# Fitting a minibinder to a DUF5675 domain

An arginine stands on a short stretch of this target's helix, carrying a positive charge next to an oily leucine. Nearby strands add a mix of polar and hydrophobic surface. The target is a bacterial DUF5675 domain-containing protein, and the binder is a 63-residue helical miniprotein.

Target sequence: MTVHDFPRETLTLKRIRSGDDGVFGHLFRSKEQLGVTCEDPWNDNRRGKSCIPTGRYLCVPHSGTKYKGVWEVNGVPGRSAILIHAGYTIDDTQGCILVGQTFGYLSEKPAVLNSRLTLAKLKKLLPDQFILGIQDATNLKPSKE

Starting binder: MTPKEAKEELEKMLKEVIEELKKDKKKGYKAMVEMDEFMDKYPDVEFEGYTPEQEKILEELMK

Every structure and outcome here comes from prediction, and none has been measured. Each mutant is built on the best design so far, the incumbent, and compared with it. Mutations are always in the binder, and residues numbered above 63 always belong to the target.

## Helix 2 and the loop that follows

What does D36->E + E55->L do to the starting design?

Result: It is predicted to destabilize the complex severely. D36, on helix 2, hydrogen-bonds to the target's Y88 and to the backbone of S115 and R116, while E55, on helix 3, only grazes K121. The mutant lengthens one acid and makes the other hydrophobic. It cannot be placed reliably on the target, and neither mutation can be singled out.

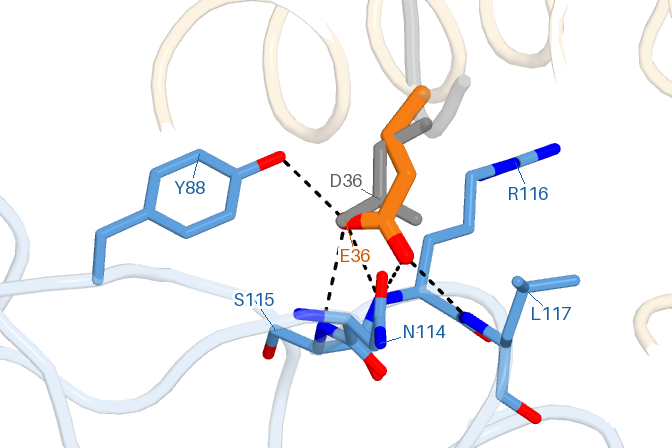
D36->E beside target Y88 and N114 to L117, with the old side chain gray, the new one orange and target residues blue. Here and below, any dashes link polar atoms that lie close in one sampled model; a bond that most other predictions lack is treated as absent in the text.

How does the loop respond to E46->R + F47->V?

Result: The predicted effect is negative. E46 rests against the target's K124, whereas R46 finds no lasting contact, plausibly because two positive charges repel. V47 keeps the hydrogen bond that F47 made to K124, since that bond uses the binder's backbone.

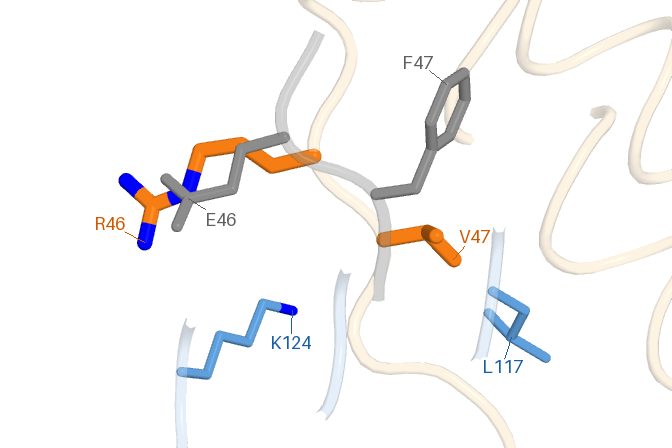
E46->R and F47->V with target L117 and K124.

What comes of Y50->H + E55->W?

Result: The pair is predicted to be strongly deleterious. Y50 reaches from the loop to hydrogen-bond with the target's N114 and lie against L117. Histidine is shorter and lacks the hydroxyl, while tryptophan adds bulk where E55 hardly meets the target. Either could explain why no dependable binding mode emerges.

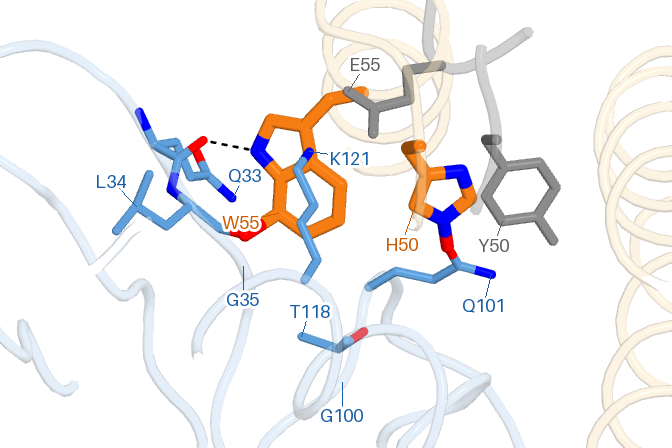
Y50->H and E55->W near the target's Q33, L34, G35, Q101, T118 and K121.

What about Y29->N + D36->E, both on helix 2?

Result: Binding is predicted to weaken. The Y29 ring covers the target's G104, Y105 and L113. N29 still touches L113 and hydrogen-bonds to the Y105 backbone, but gives up the broad coverage, and the binder's M32 loses T102. E36 keeps the aspartate's hydrogen bonds and adds the L117 backbone, so the missing ring seems the likelier cost.

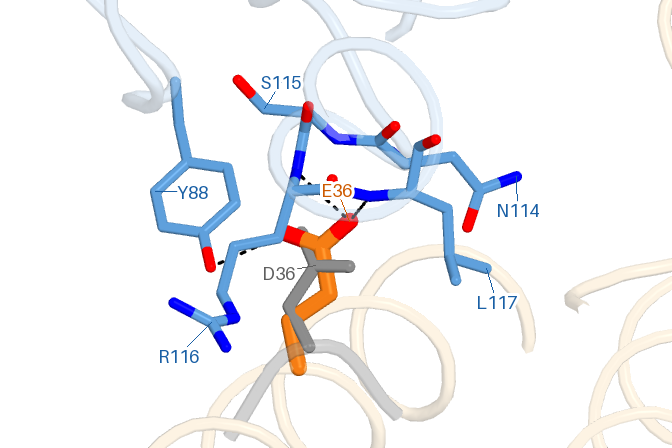
D36->E among target Y88, N114, S115, R116 and L117.

How does E46->M + E48->M fare?

Result: The complex is predicted to be much less stable, and its arrangement becomes uncertain. Both loop glutamates meet the target's K124, E48 through a salt bridge. Methionine has similar length but no charge, which suggests that this lysine favors an acidic neighbor.

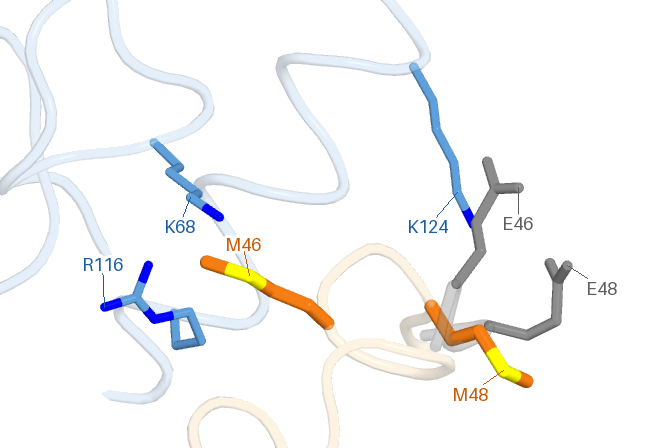
E46->M and E48->M overlaid on the incumbent's pose, with target K68, R116 and K124.

## Around the target's R116 and L117

What happens with L10->F + D36->E?

Result: This mutant is predicted to strengthen binding, and it becomes the incumbent. L10, on helix 1, had no steady partner, but the larger F10 reaches the target's L117. E36 retains Y88 and bonds to the backbone of S115, R116 and now L117. A carboxylate suits such a spot, because the first turn of a helix exposes backbone NH groups.

Elsewhere, the binder's E55 gains a hydrogen bond to Q101, while M32 loses T102 and M35 and E46 ease away from L117 and K124. E36 also appeared in two losing mutants, so the gain belongs to the pair, and both mutations carry forward.

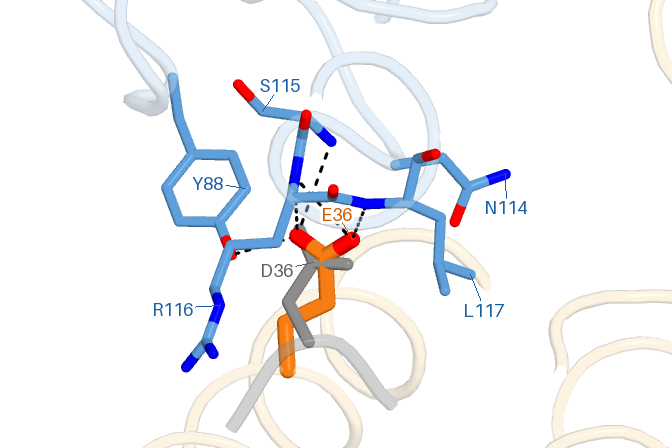
D36->E with target Y88 and the N114 to L117 stretch.

Where does E36->L + E48->D lead?

Result: The predicted effect is strongly negative, with no trustworthy placement of the binder. Leucine cannot accept the hydrogen bonds that E36 receives from the target's Y88 and helix backbone. E48 has no stable contact in this incumbent, so suspicion falls mainly on position 36.

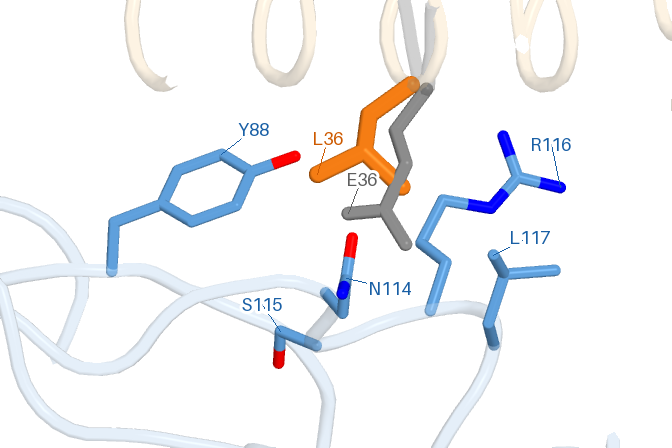
E36->L laid onto the incumbent's pose, beside target Y88 and N114 to L117.

And E36->D + Y50->H?

Result: Binding is predicted to weaken sharply. D36 still bonds to the target's Y88 and the S115 and R116 backbone, but no longer to L117. H50 loses N114 and merely brushes L117. The binder's E48 regains its salt bridge with K124, while E55 loses Q101. Aspartate served in the starting design and H50 has now featured in two large drops, which points toward the lost tyrosine without isolating it.

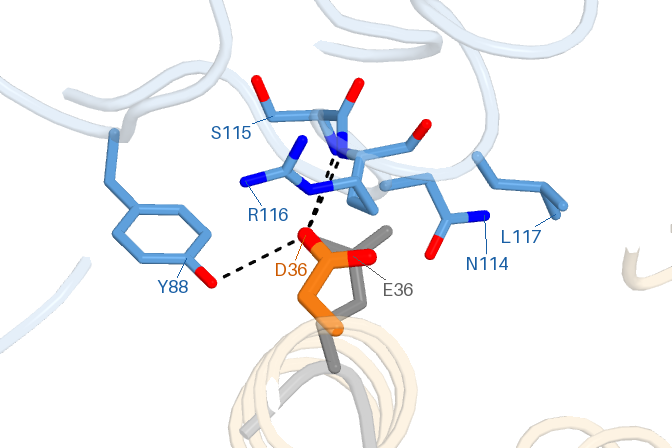
E36->D with target Y88, N114, S115, R116 and L117.

## Helices 2 and 3 along the target's strands

What is the effect of V33->A + L58->K?

Result: It is predicted to be highly deleterious. V33 sits against the target's Y88 and L106, and the smaller alanine reaches only L106. On helix 3, K58 turns a faint contact with Q101 into a hydrogen bond. The binder's E36 leans closer to Y88, but M32 loses N114. Poorer hydrophobic filling may outweigh the new bond, as could the cost of burying a charge.

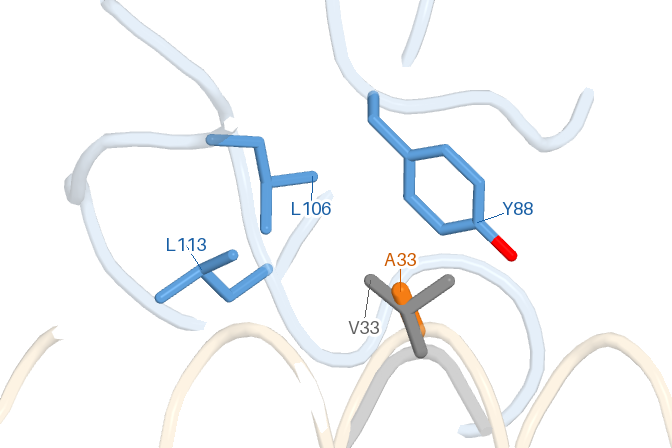
V33->A beside target Y88, L106 and L113.

How does M39->V + L58->Y compare?

Result: The change is predicted to be neutral, and the incumbent stays. M39 lies along the target's R116 and L117, which the short valine no longer reaches. Y58, however, settles against Q101 and T102 and hydrogen-bonds to T102 and N114, and the binder's M35 returns to L117. A loss on helix 2 may be cancelling a gain on helix 3.

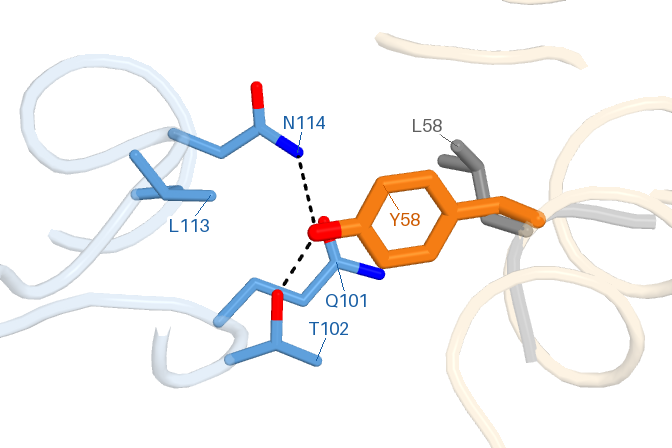
L58->Y with target Q101, T102, L113 and N114.

What follows from V33->L + E36->M?

Result: Together they are predicted to destabilize the complex greatly, leaving its geometry unresolved. Methionine keeps roughly the reach of E36 but removes the carboxylate facing the target's backbone. Leucine may also crowd the space that V33 fills beside Y88 and L106.

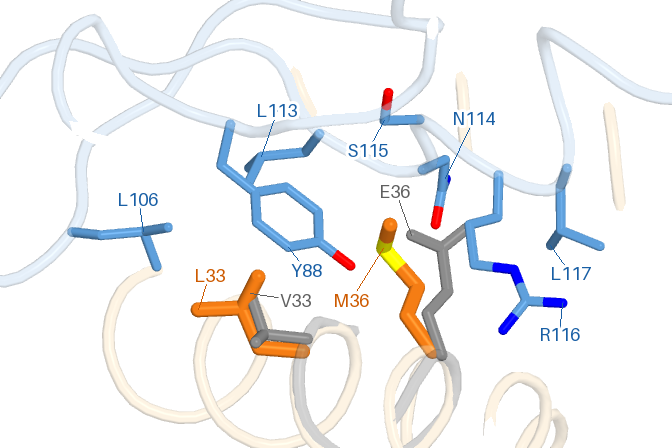
V33->L and E36->M on the incumbent's pose, near target Y88, L106 and L113 to L117.

What does E36->Q + L58->V bring?

Result: A large loss of binding is predicted, and the model finds no convincing fit. Glutamine has nearly the shape of glutamate, but is uncharged and swaps one accepting oxygen for a donor. Since L58 only skims the target's Q101 and N114, the result hints that position 36 needs the charge itself.

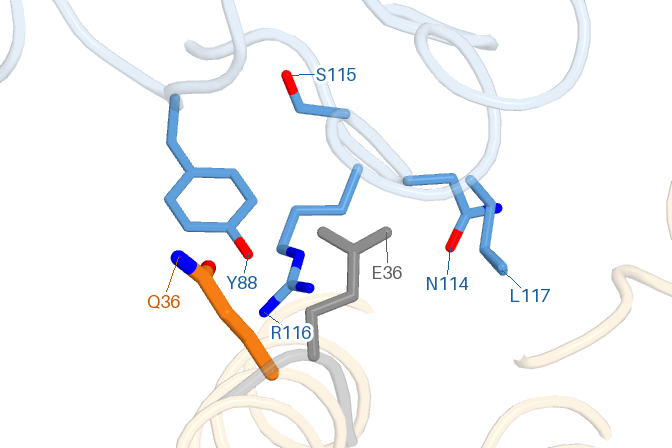
E36->Q placed on the incumbent's pose, with target Y88 and N114 to L117.

## Helix 2 and its neighbors

How is M32->L + M35->F received?

Result: The predicted effect is heavily negative. M32 fits against the target's L113 and N114, and M35 lightly touches N114 and L117. Both replacements are hydrophobic, yet no reliable complex emerges. A branched leucine and a rigid ring may be unable to adapt as methionines do.

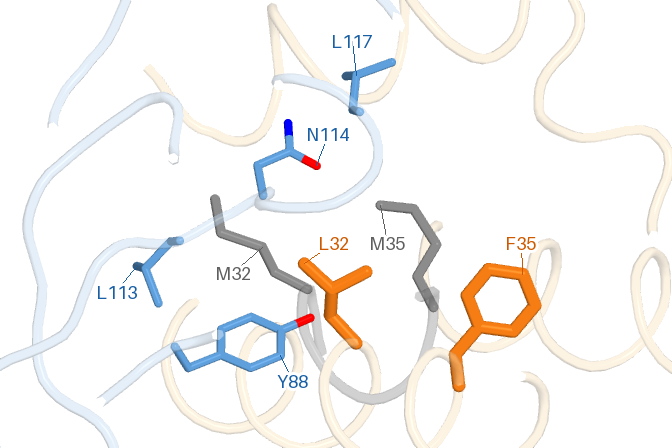
M32->L and M35->F near target Y88, L113, N114 and L117.

What about F10->I + E36->Y?

Result: This pair is predicted to weaken binding drastically, and the binder's position becomes doubtful. Isoleucine probably falls short of the target's L117, as L10 did. Tyrosine puts a bulky neutral ring where E36 gathers its backbone hydrogen bonds.

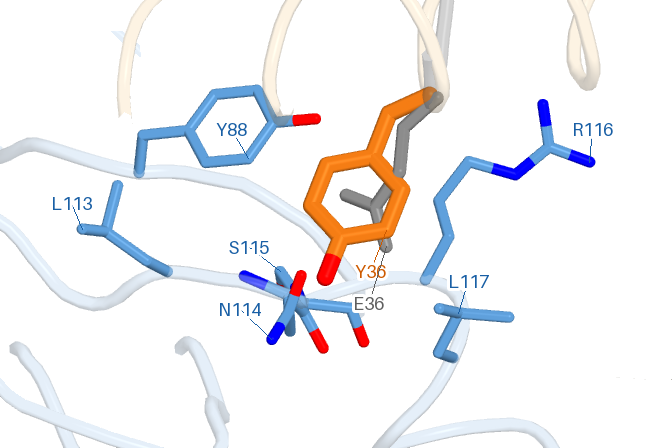
E36->Y superimposed on the incumbent's pose, with target Y88 and L113 to L117.

What does K15->D + E55->D do?

Result: It is predicted to be beneficial, and both mutations pass into a new incumbent. Position 15, on helix 1, makes no steady target contact before or after, and D55 hydrogen-bonds to the target's Q101 just as E55 did. The contacts do not explain the gain. A more negative binder might suit a site bearing R116, K121 and K124, but that is conjecture.

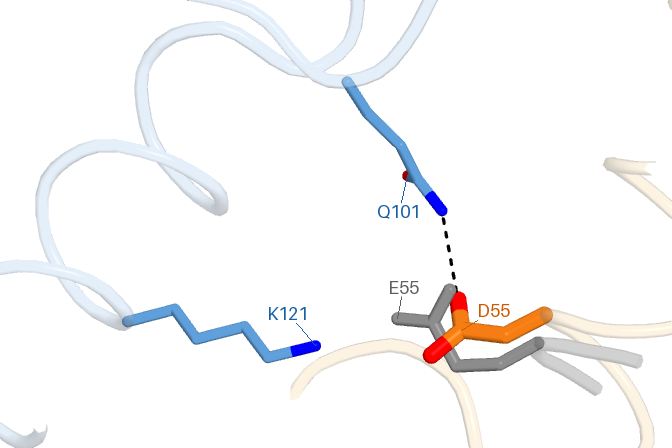
E55->D beside target Q101 and K121.

How does the interface take E36->M + D40->Q?

Result: Severe destabilization is predicted, with no credible docking. E36 bonds to the backbone around the target's R116, and D40, one helical turn along, forms a salt bridge with its side chain. The mutant removes both charges, probably leaving the arginine poorly matched.

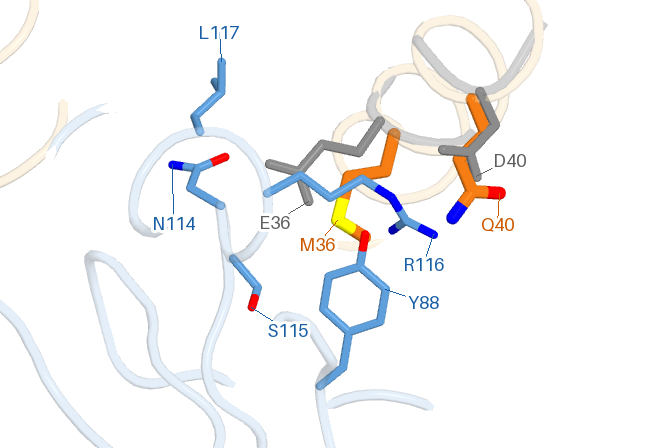
E36->M and D40->Q overlaid on the incumbent's pose, with target Y88 and N114 to L117.

What comes of M32->S + E36->L?

Result: The mutant is predicted to be strongly deleterious, and its placement is unclear. Serine is likely too small to replace M32 against the target's L113 and N114. Leucine again offers no hydrogen-bond acceptor in place of E36.

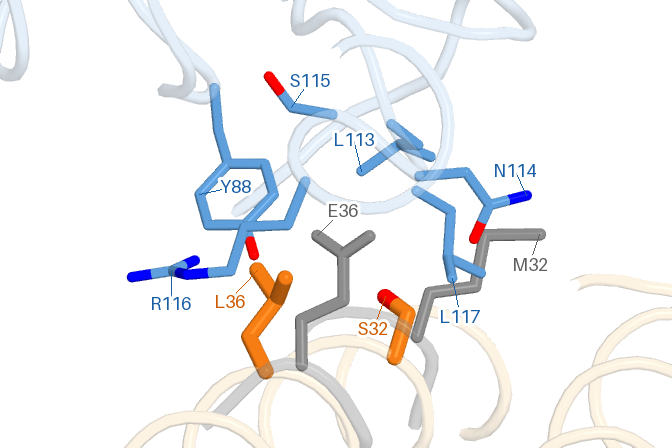
M32->S and E36->L on the incumbent's pose, near target Y88 and L113 to L117.

How does Y29->L + E46->N fare?

Result: Binding is predicted to become far weaker, with no well-defined complex. Leucine lacks the flat face that Y29 lays over the target's G104, Y105 and L113. Asparagine cannot form the salt bridge that E46 makes with K124 in this incumbent. Both losses could contribute.

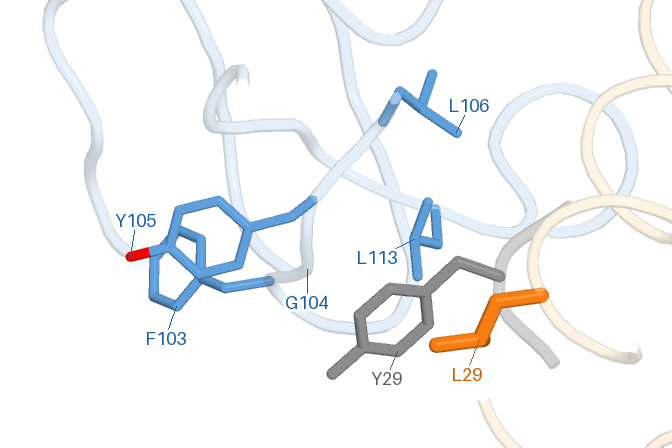
Y29->L beside target F103, G104, Y105, L106 and L113.

## What the target wants

The best design overall carries L10->F + K15->D + D36->E + E55->D. It is predicted to bind far better than the starting design, with a confidently modelled interface.

Final binder: MTPKEAKEEFEKMLDEVIEELKKDKKKGYKAMVEMEEFMDKYPDVEFEGYTPEQDKILEELMK

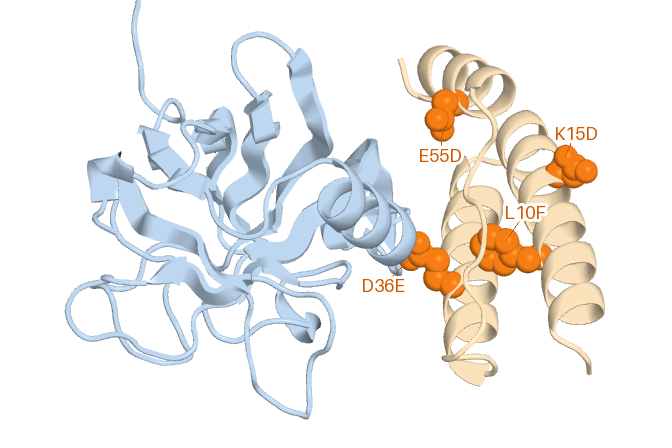
The final complex, with the target pale blue, the binder pale orange and side chains that differ from the start as orange spheres.

The predictions favor an acid at binder position 36, facing the target's Y88 and the backbone of S115 to L117. Glutamate reaches more of that backbone than aspartate, and every mutant with a neutral residue there is predicted to be far worse. Other charges pair off around it: binder D40 with target R116, E46 with K124, and K26 with E108. D55 adds a hydrogen bond to Q101.

Aromatic rings are favored at binder positions 29, over the target's strand surface, 50, against N114 and L117, and 10, beside L117. A flexible M32 and a compact V33 fill the space between, while M39 covers R116 and L117 and M62 meets T102. Position 58 appears to have room for tyrosine.

Because mutations came in pairs, each preference is an inference. Taken together, the predictions argue against neutralizing position 36, stripping the acids near K124, shrinking either interface tyrosine, or reshaping the hydrophobic side chains at 32 and 33.